Editing a nanobody against a stress-response A/B barrel protein

The surface this nanobody covers is mainly a helix and the strand that follows it, where nonpolar side chains lie among charged ones. It belongs to the target, a stress-response A/B barrel domain-containing protein from Hyphomicrobiales. All structures and binding effects here are computed predictions, and experiments might show something different.

Target sequence: MTIRHVVLFDYADVPEREIQEVIAGLNALPGKIPEILDWSLTEDLGKRAGSFRYCLIAHFEDMATMERYLAHPEHEKAVARAMPILTRLAEHDHLV

Starting nanobody: QWQLVESGGGLVQAGGSLRLSCTASGFTVSEIFMGWYRQTAGNEREWVAAITASDITVYADSVKGRFTISRDNAKNTVYLQMNSLKPEDTAVYYCAAFDYRGSRGGVLEKYWGQGTPVTVSS

Predicted complex (target, then binder):
């Protein structure tokens, strides 16, 4: 069984370049962090109230492996770049 | 209850340096994502620099190599060292703290200081 890590997020009304830098930094993580087994980062299709603009889904072998990912310096750098523009953030982890 | 107080702004000649300070109360700076923003008249606040709990630093391209963010945990204070200042660095500078740990699918809280003005003359 593996861990599915799900992150939903929104961002402030900022220049598109800033958003693209955050997305590019996140999408670079699979190439830098071997613990990541699978990765998708996709934009929301709906316009319903309560929707988040982006959904990140990543898979890890177990909880310990996911915790190494969360503490990884490259992950912290990506989060530090994203944090200034985020407005909402939700996280969910489960077994698959 | 979270409060941030910026200081160290002022008037400086182009090419000069300033060090901004941000002293926090109600929380511990070593446990929170901290950042600096700046704002010019008629514009939104723009991000300048940030520091993580693990001392990972990130900078906006416009200040990279000239500005340095740092933290003194004993003083519960975050600094922005600004070198090689240019007239376009003229702005009100704000310290920010980011509290996402208490949000469960909710609004990401940002806490701001009152700002410290910086003027860089040519």
């Amino acid at each position: 069984m593996t861990i599915r890590h799900v992150v939903l997020f929104d961002y402030a009304d900022v220049p598109e370049r800033e958003i693209q830098e955050v997305i590019a930094g996140l999408n670079a993580l699979p190439g830098k962090i071997p613990e990541i087994l699978d990765w998708s980062l996709t934009e929301d299709l709906g316009k319903r109230a309560g929707s988040f603009r982006y959904c990140l889904i990543a898979h890890f072998e177990d909880m310990a492996t996911m915790e190494r990912y969360l503490a990884h310096p490259e992950h912290e750098k990506a989060v530090a770049r994203a944090m200034p523009i985020l407005t909402r953030l939700a996280e969910h982890d489960h077994l698959v | 209850q979270w409060q941030l107080v910026e200081s160290g702004g002022g008037l400086v000649q182009a090419g000069g340096s300033l060090r901004l300070s941000c002293t926090a109360s109600g929380f511990t700076v070593s446990e929170i994502f901290m950042g600096w923003y700046r704002q010019t008249a008629g514009n939104e606040r723009e991000w300048v620099a940030a520091i993580t709990a693990s001392d990972i630093t990130v900078y906006a391209d416009s200040v990279k190599g000239r500005f340095t963010i740092s933290r003194d945990n004993a003083k519960n204070t975050v600094y922005l060292q600004m070198n090689s200042l240019k007239p376009e660095d003229t702005a009100v500078y704000y310290c920010a703290a980011f509290d996402y740990r208490g949000s469960r699918g909710g609004v990401l809280e940002k806490y701001w200081g009152q700002g410290t003005p910086v003027t860089v003359s040519s």

Numbering runs sequentially along each chain, without an antibody numbering scheme. At the start, the binder's CDR1 and CDR2 loops meet the target helix between E76 and M83, and its framework residues Y37 and W47 rest against target P84. CDR3 reaches from target M83 to the strand at T87 and L89. Each design is made from the template, meaning the best design so far, and is compared with it.

True or false: would V107Y boost the binder's affinity for the target?

Prediction: False; modelled affinity stays about level. In CDR3, valine only grazes target T87 and R88, whereas the larger tyrosine lies against R88. Elsewhere, binder T52 gains packing and a hydrogen bond with target E76, while binder Y100 loses target L89. These changes may offset each other, and the edit is not kept.

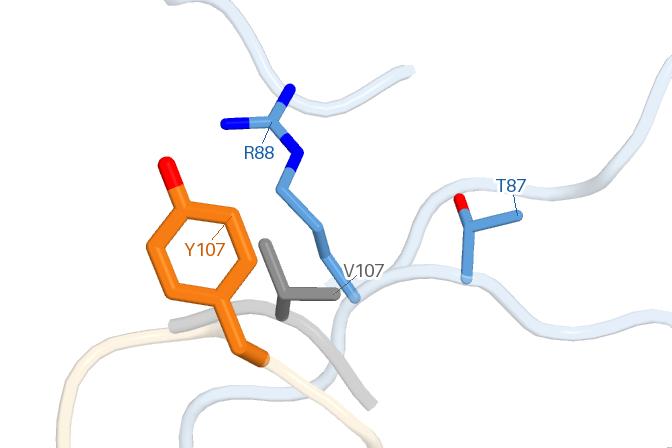
V107Y beside target T87 and R88, with the old side chain in gray, the new one in orange and target residues in blue. In every panel, a dashed line is a polar contact in that particular model; only those that persist from model to model count as bonds in the text.

What does I56V do to binding?

Prediction: It leaves computed binding essentially unchanged. This CDR2 isoleucine rests on target E76 and K77. Valine, one carbon smaller, keeps only K77, which suggests that the packing against E76 contributes little. The template retains isoleucine.

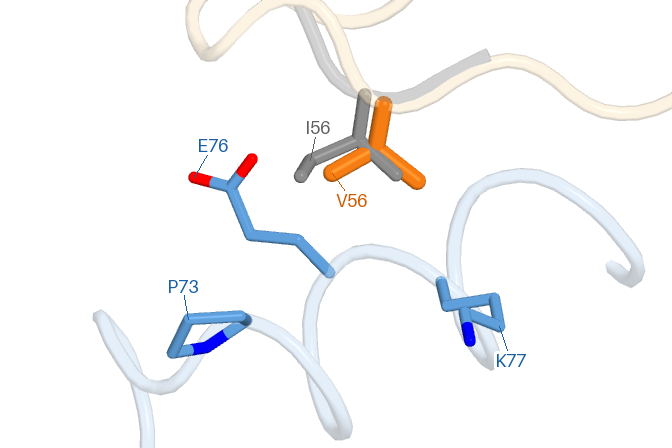
I56V with target P73, E76 and K77.

Would V107H make the binder better?

Prediction: Probably not; it looks unchanged. Histidine trades valine's faint contact with target T87 and R88 for an equally faint one with L89. Binder T52 and the backbone of binder S54 gain hydrogen bonds to target E76, but binder L108 loses its backbone bond to target T87. With no clear net gain, the template stands.

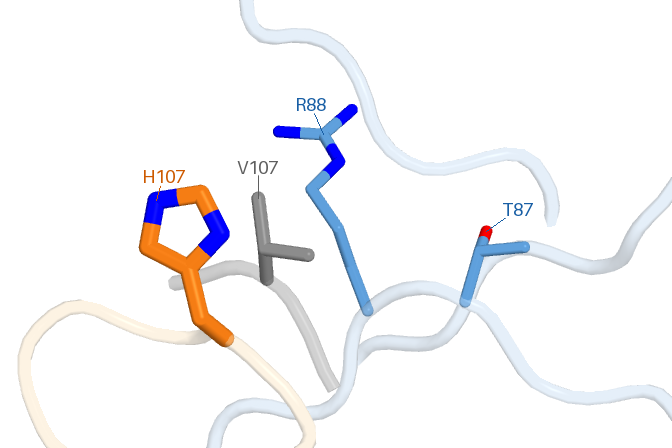
V107H with target T87 and R88.

Is the interaction with the target likely to be reinforced by G105E?

Prediction: No, it is likely left as is. Glycine in CDR3 brushes target L89 and A90, and glutamate finds no lasting partner. Its charge presumably has little to offer without one, and the edit is dropped.

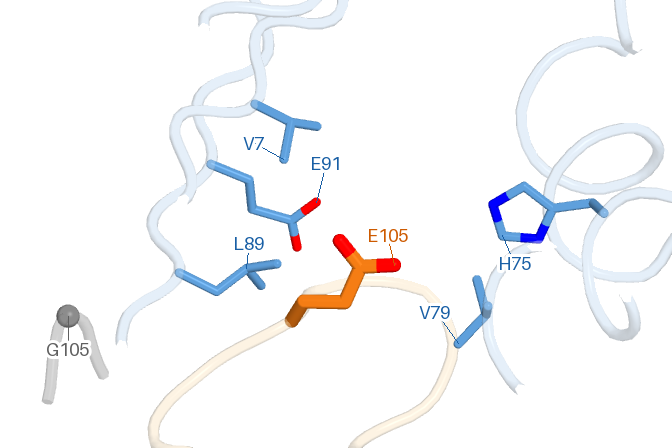
G105E, with the old binder laid onto the new pose, near target V7, H75, V79, L89 and E91.

Does V107S hurt binding to the target?

Prediction: No, it is expected to be essentially neutral. Serine skims target T87 and R88 just as valine does. Aromatic, branched and small polar side chains all fare alike here, so binder position 107 appears to carry little of the interface. Valine stays.

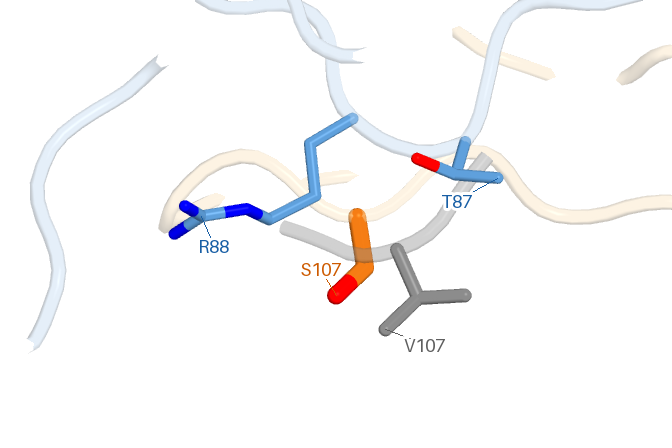
V107S with target T87 and R88.

True or false: would T52P raise the binder's affinity?

Prediction: False; computed affinity stays roughly level. Proline sits against target A80, as the CDR2 threonine does, while binder Y100 loses its contact with target L89. The loop seems to tolerate the rigid ring without benefiting from it, and the template is unchanged.

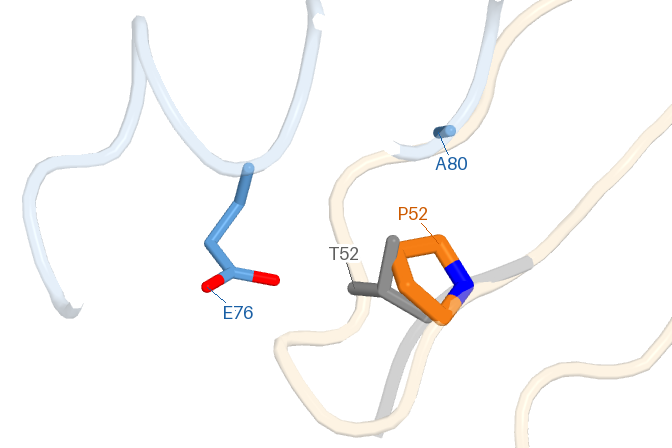
T52P with target E76 and A80.

How does S103W affect binding?

Prediction: It leaves modelled binding about the same. Serine in CDR3 scarcely reaches target L89, whereas tryptophan presses against it. However, binder Y100 loses L89 and binder L108 loses target L86. The large ring may simply exchange existing nonpolar contact for its own, and it is not carried forward.

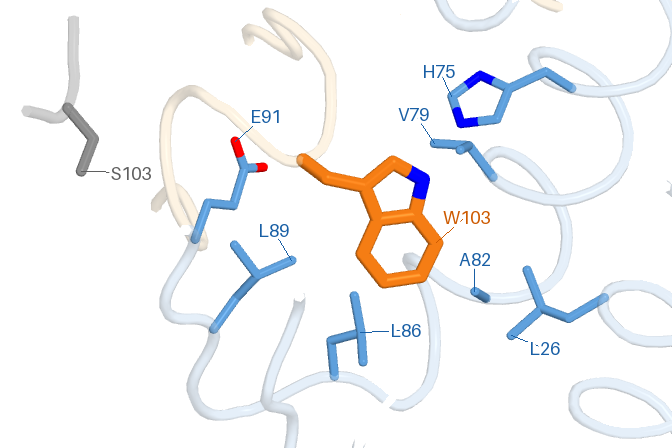
S103W, with the old binder laid onto the new pose, among target residues including V79, L86 and L89.

Would F98I make the binder better?

Prediction: Probably, yes. Phenylalanine in CDR3 lies against target M83 and P84. Isoleucine keeps only M83, and binder T52 gains a hydrogen bond to target E76. That bond also appears in neutral designs, so it is unlikely to be the whole explanation. A smaller nonpolar side chain may let the binder settle more comfortably on the helix. F98I enters the template.

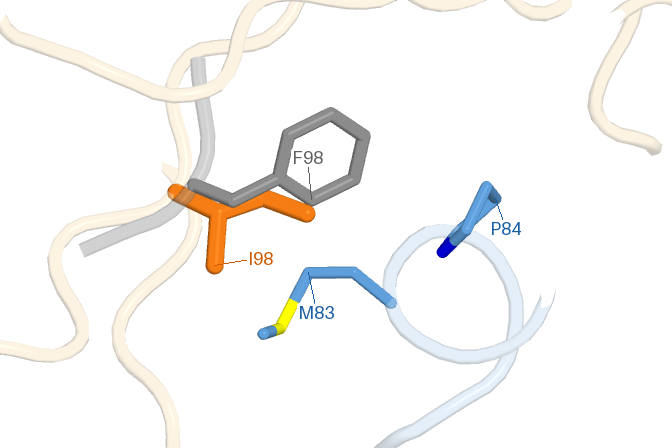
F98I with target M83 and P84.

Is S54K likely to reinforce the interaction?

Prediction: Yes, the modelled interaction is reinforced. The CDR2 serine forms a hydrogen bond with target E76, and lysine replaces it with a salt bridge. Pairing opposite charges plausibly accounts for the gain. Binder I56 also picks up target A80, although binder T52 loses its bond to E76 and binder Y100 loses packing with target L89 and a hydrogen bond to target E91. S54K joins F98I in the template.

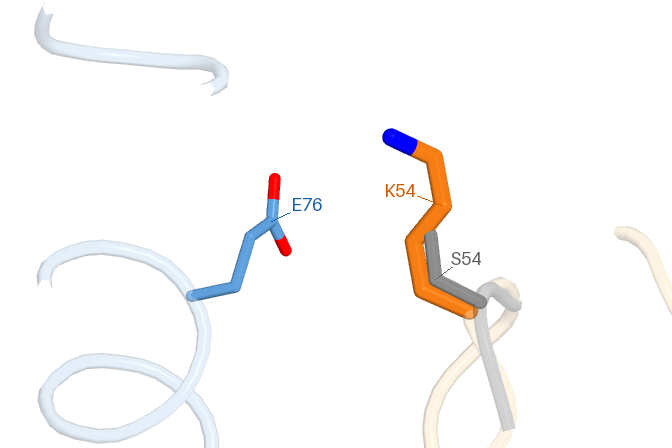
S54K with target E76.

Does K110W hurt binding to the target?

Prediction: Yes, predicted binding suffers. Lysine in CDR3 donates a hydrogen bond to the backbone of target L86. Tryptophan preserves that bond and adds packing against target P84. Meanwhile, binder W47 loses a hydrogen bond to target E18, and binder E44 comes against target D13, bringing negative charges together. The bulky ring may shift the framework unfavorably, so extra local contact need not mean a better design. Lysine stays.

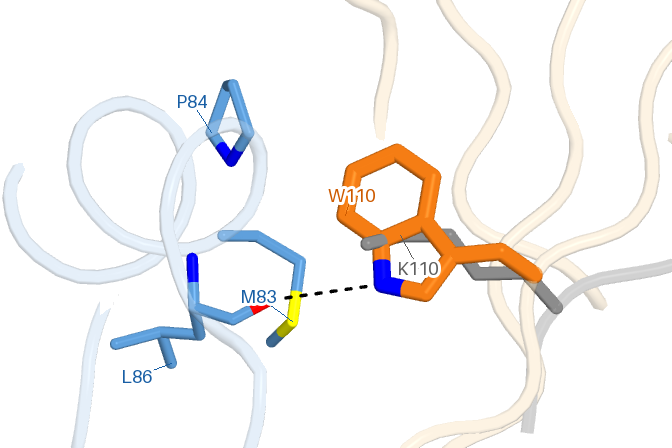
K110W with target M83, P84 and L86.

True or false: would T52S boost affinity for the target?

Prediction: True, modelled affinity goes up. Threonine rests on target A80, while serine, lacking its methyl group, hardly meets it. Packing appears elsewhere, between binder W47 and target E18, binder V58 and target R81, and binder Y100 and target L89. Less bulk here may let the wider interface close up, which fits the neutral result for proline, a residue that stays against A80. T52S is carried forward.

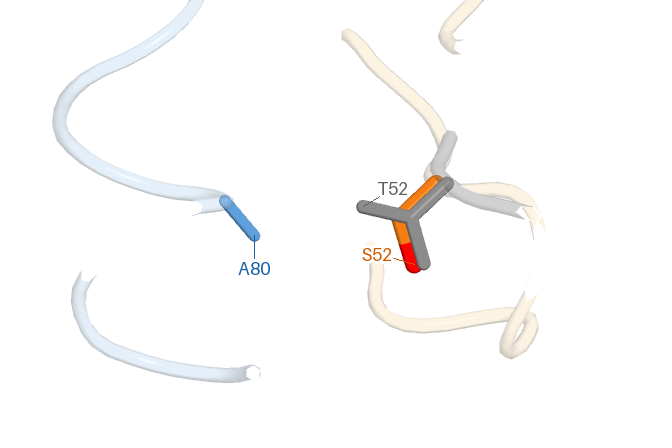
T52S with target A80.

What does V58Y do to binding?

Prediction: It severely impairs predicted binding. Valine in CDR2 nestles against target A80 and R81. With tyrosine, the binder cannot be placed reliably on the target, so there are no new contacts to interpret. One reasonable inference is that the ring is too large for the space beside the helix. The template keeps valine.

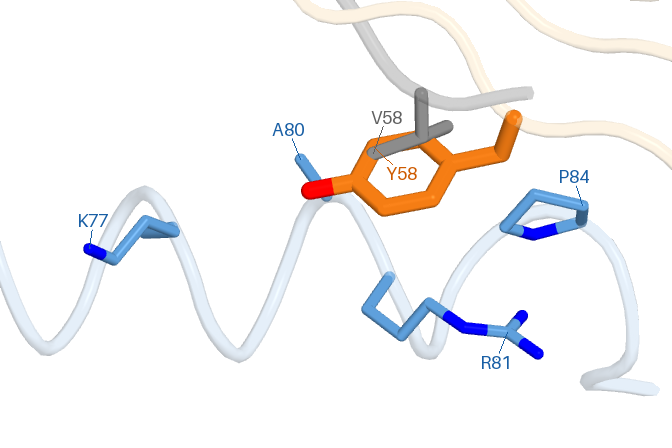
V58Y with target K77, A80, R81 and P84.

Would F33L make the binder better?

Prediction: Probably not; it looks worse. In this template, the CDR1 phenylalanine spans target A80, M83 and P84. Leucine gives up P84, although binder Y37 and I98 gain packing there. Binder W47 also loses target E18, binder I56 loses target A80, and binder E46 approaches the similarly charged E18. The broad ring may help seat the binder along the helix, and it is retained.

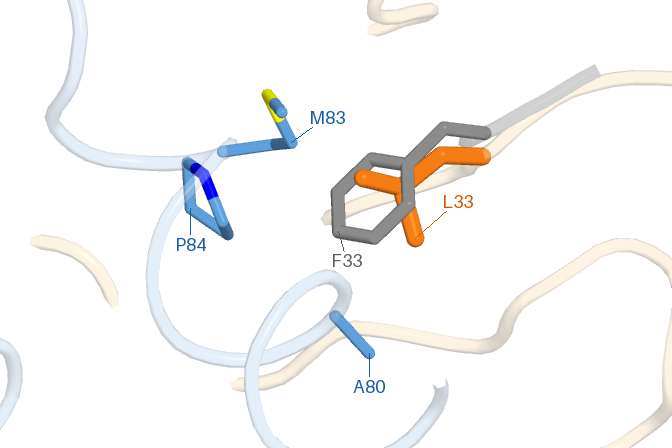
F33L with target A80, M83 and P84.

Is the interaction likely to be reinforced by I56E?

Prediction: No, it is expected to be undermined. Isoleucine now contacts target E76, K77 and A80, and glutamate keeps E76 and K77 but loses A80. It also puts a negative charge beside E76 without forming a salt bridge to K77. Given that valine is tolerated in the starting design, this position appears to prefer a nonpolar side chain. Isoleucine stays.

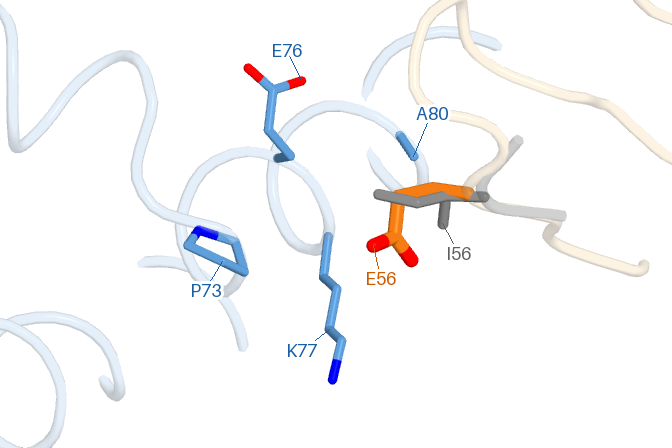
I56E with target P73, E76, K77 and A80.

Does S103D hurt binding to the target?

Prediction: Yes, computed binding suffers. Serine's slight touch on target L89 disappears, and aspartate makes no stable contact. Binder Y100 loses packing with target M83, as does binder W47 with target E18. Since tryptophan is tolerated in an earlier template, charge or altered loop shape seems a likelier cause than size, though the contacts do not settle it. The edit is dropped.

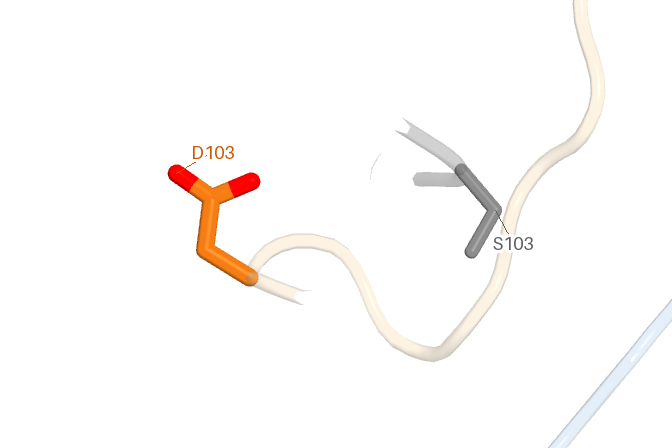
S103D, with the old binder laid onto the new pose and no target residue near enough to be drawn.

True or false: would Y100V raise the binder's affinity?

Prediction: False; modelled affinity stays about level. Tyrosine in CDR3 covers target V79, M83 and L89, while valine reaches only M83. That may be the contact that matters most at this position. The template keeps tyrosine.

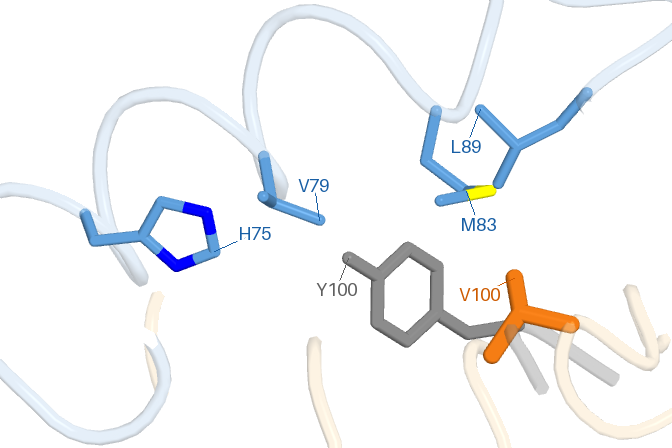
Y100V with target H75, V79, M83 and L89.

The best design overall combines F98I, S54K and T52S. It is predicted to be far better than the starting nanobody, with moderate confidence in its modelled interface.

Final nanobody: QWQLVESGGGLVQAGGSLRLSCTASGFTVSEIFMGWYRQTAGNEREWVAAISAKDITVYADSVKGRFTISRDNAKNTVYLQMNSLKPEDTAVYYCAAIDYRGSRGGVLEKYWGQGTPVTVSS

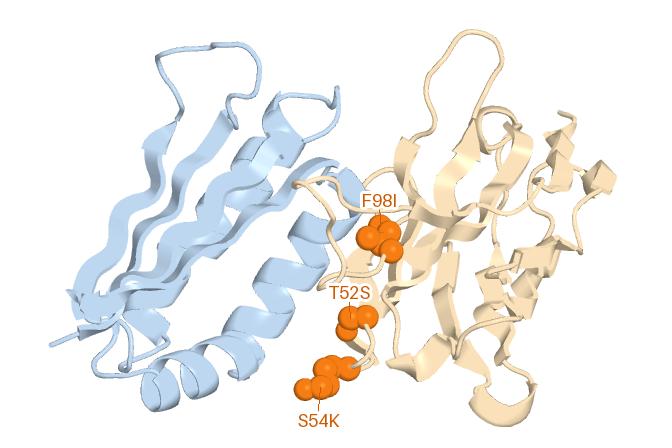
The whole final complex, with the target in pale blue, the binder in pale orange and the side chains changed by T52S, S54K and F98I as orange spheres.

Against this target, the predictions favor a closely fitted nonpolar surface over the helix around A80, M83 and P84. On the binder, that means an aromatic ring at 33, a branched nonpolar side chain at 56, a compact valine at 58 and isoleucine in preference to phenylalanine at 98. They also favor a small serine at 52 and lysine at 54 near target E76, although the salt bridge seen when that lysine is introduced is not among the final model's contacts.

Several untested binder positions support this patch in the final model. Y37 forms a hydrogen bond with the backbone of target P84, W47 contacts target E18, R81 and P84, and D61 forms a salt bridge with target R17. Binder G106 and L108 make backbone hydrogen bonds to the target strand at L89 and T87, respectively. Nearby, binder position 107 accepts varied side chains, and 100 tolerates valine.

The predictions disfavor tyrosine at binder position 58 most strongly, followed by tryptophan at 110, leucine at 33 and the acidic replacements at 56 and 103. Overall, they favor side chains sized to fit the helix over larger ones that merely add local contact.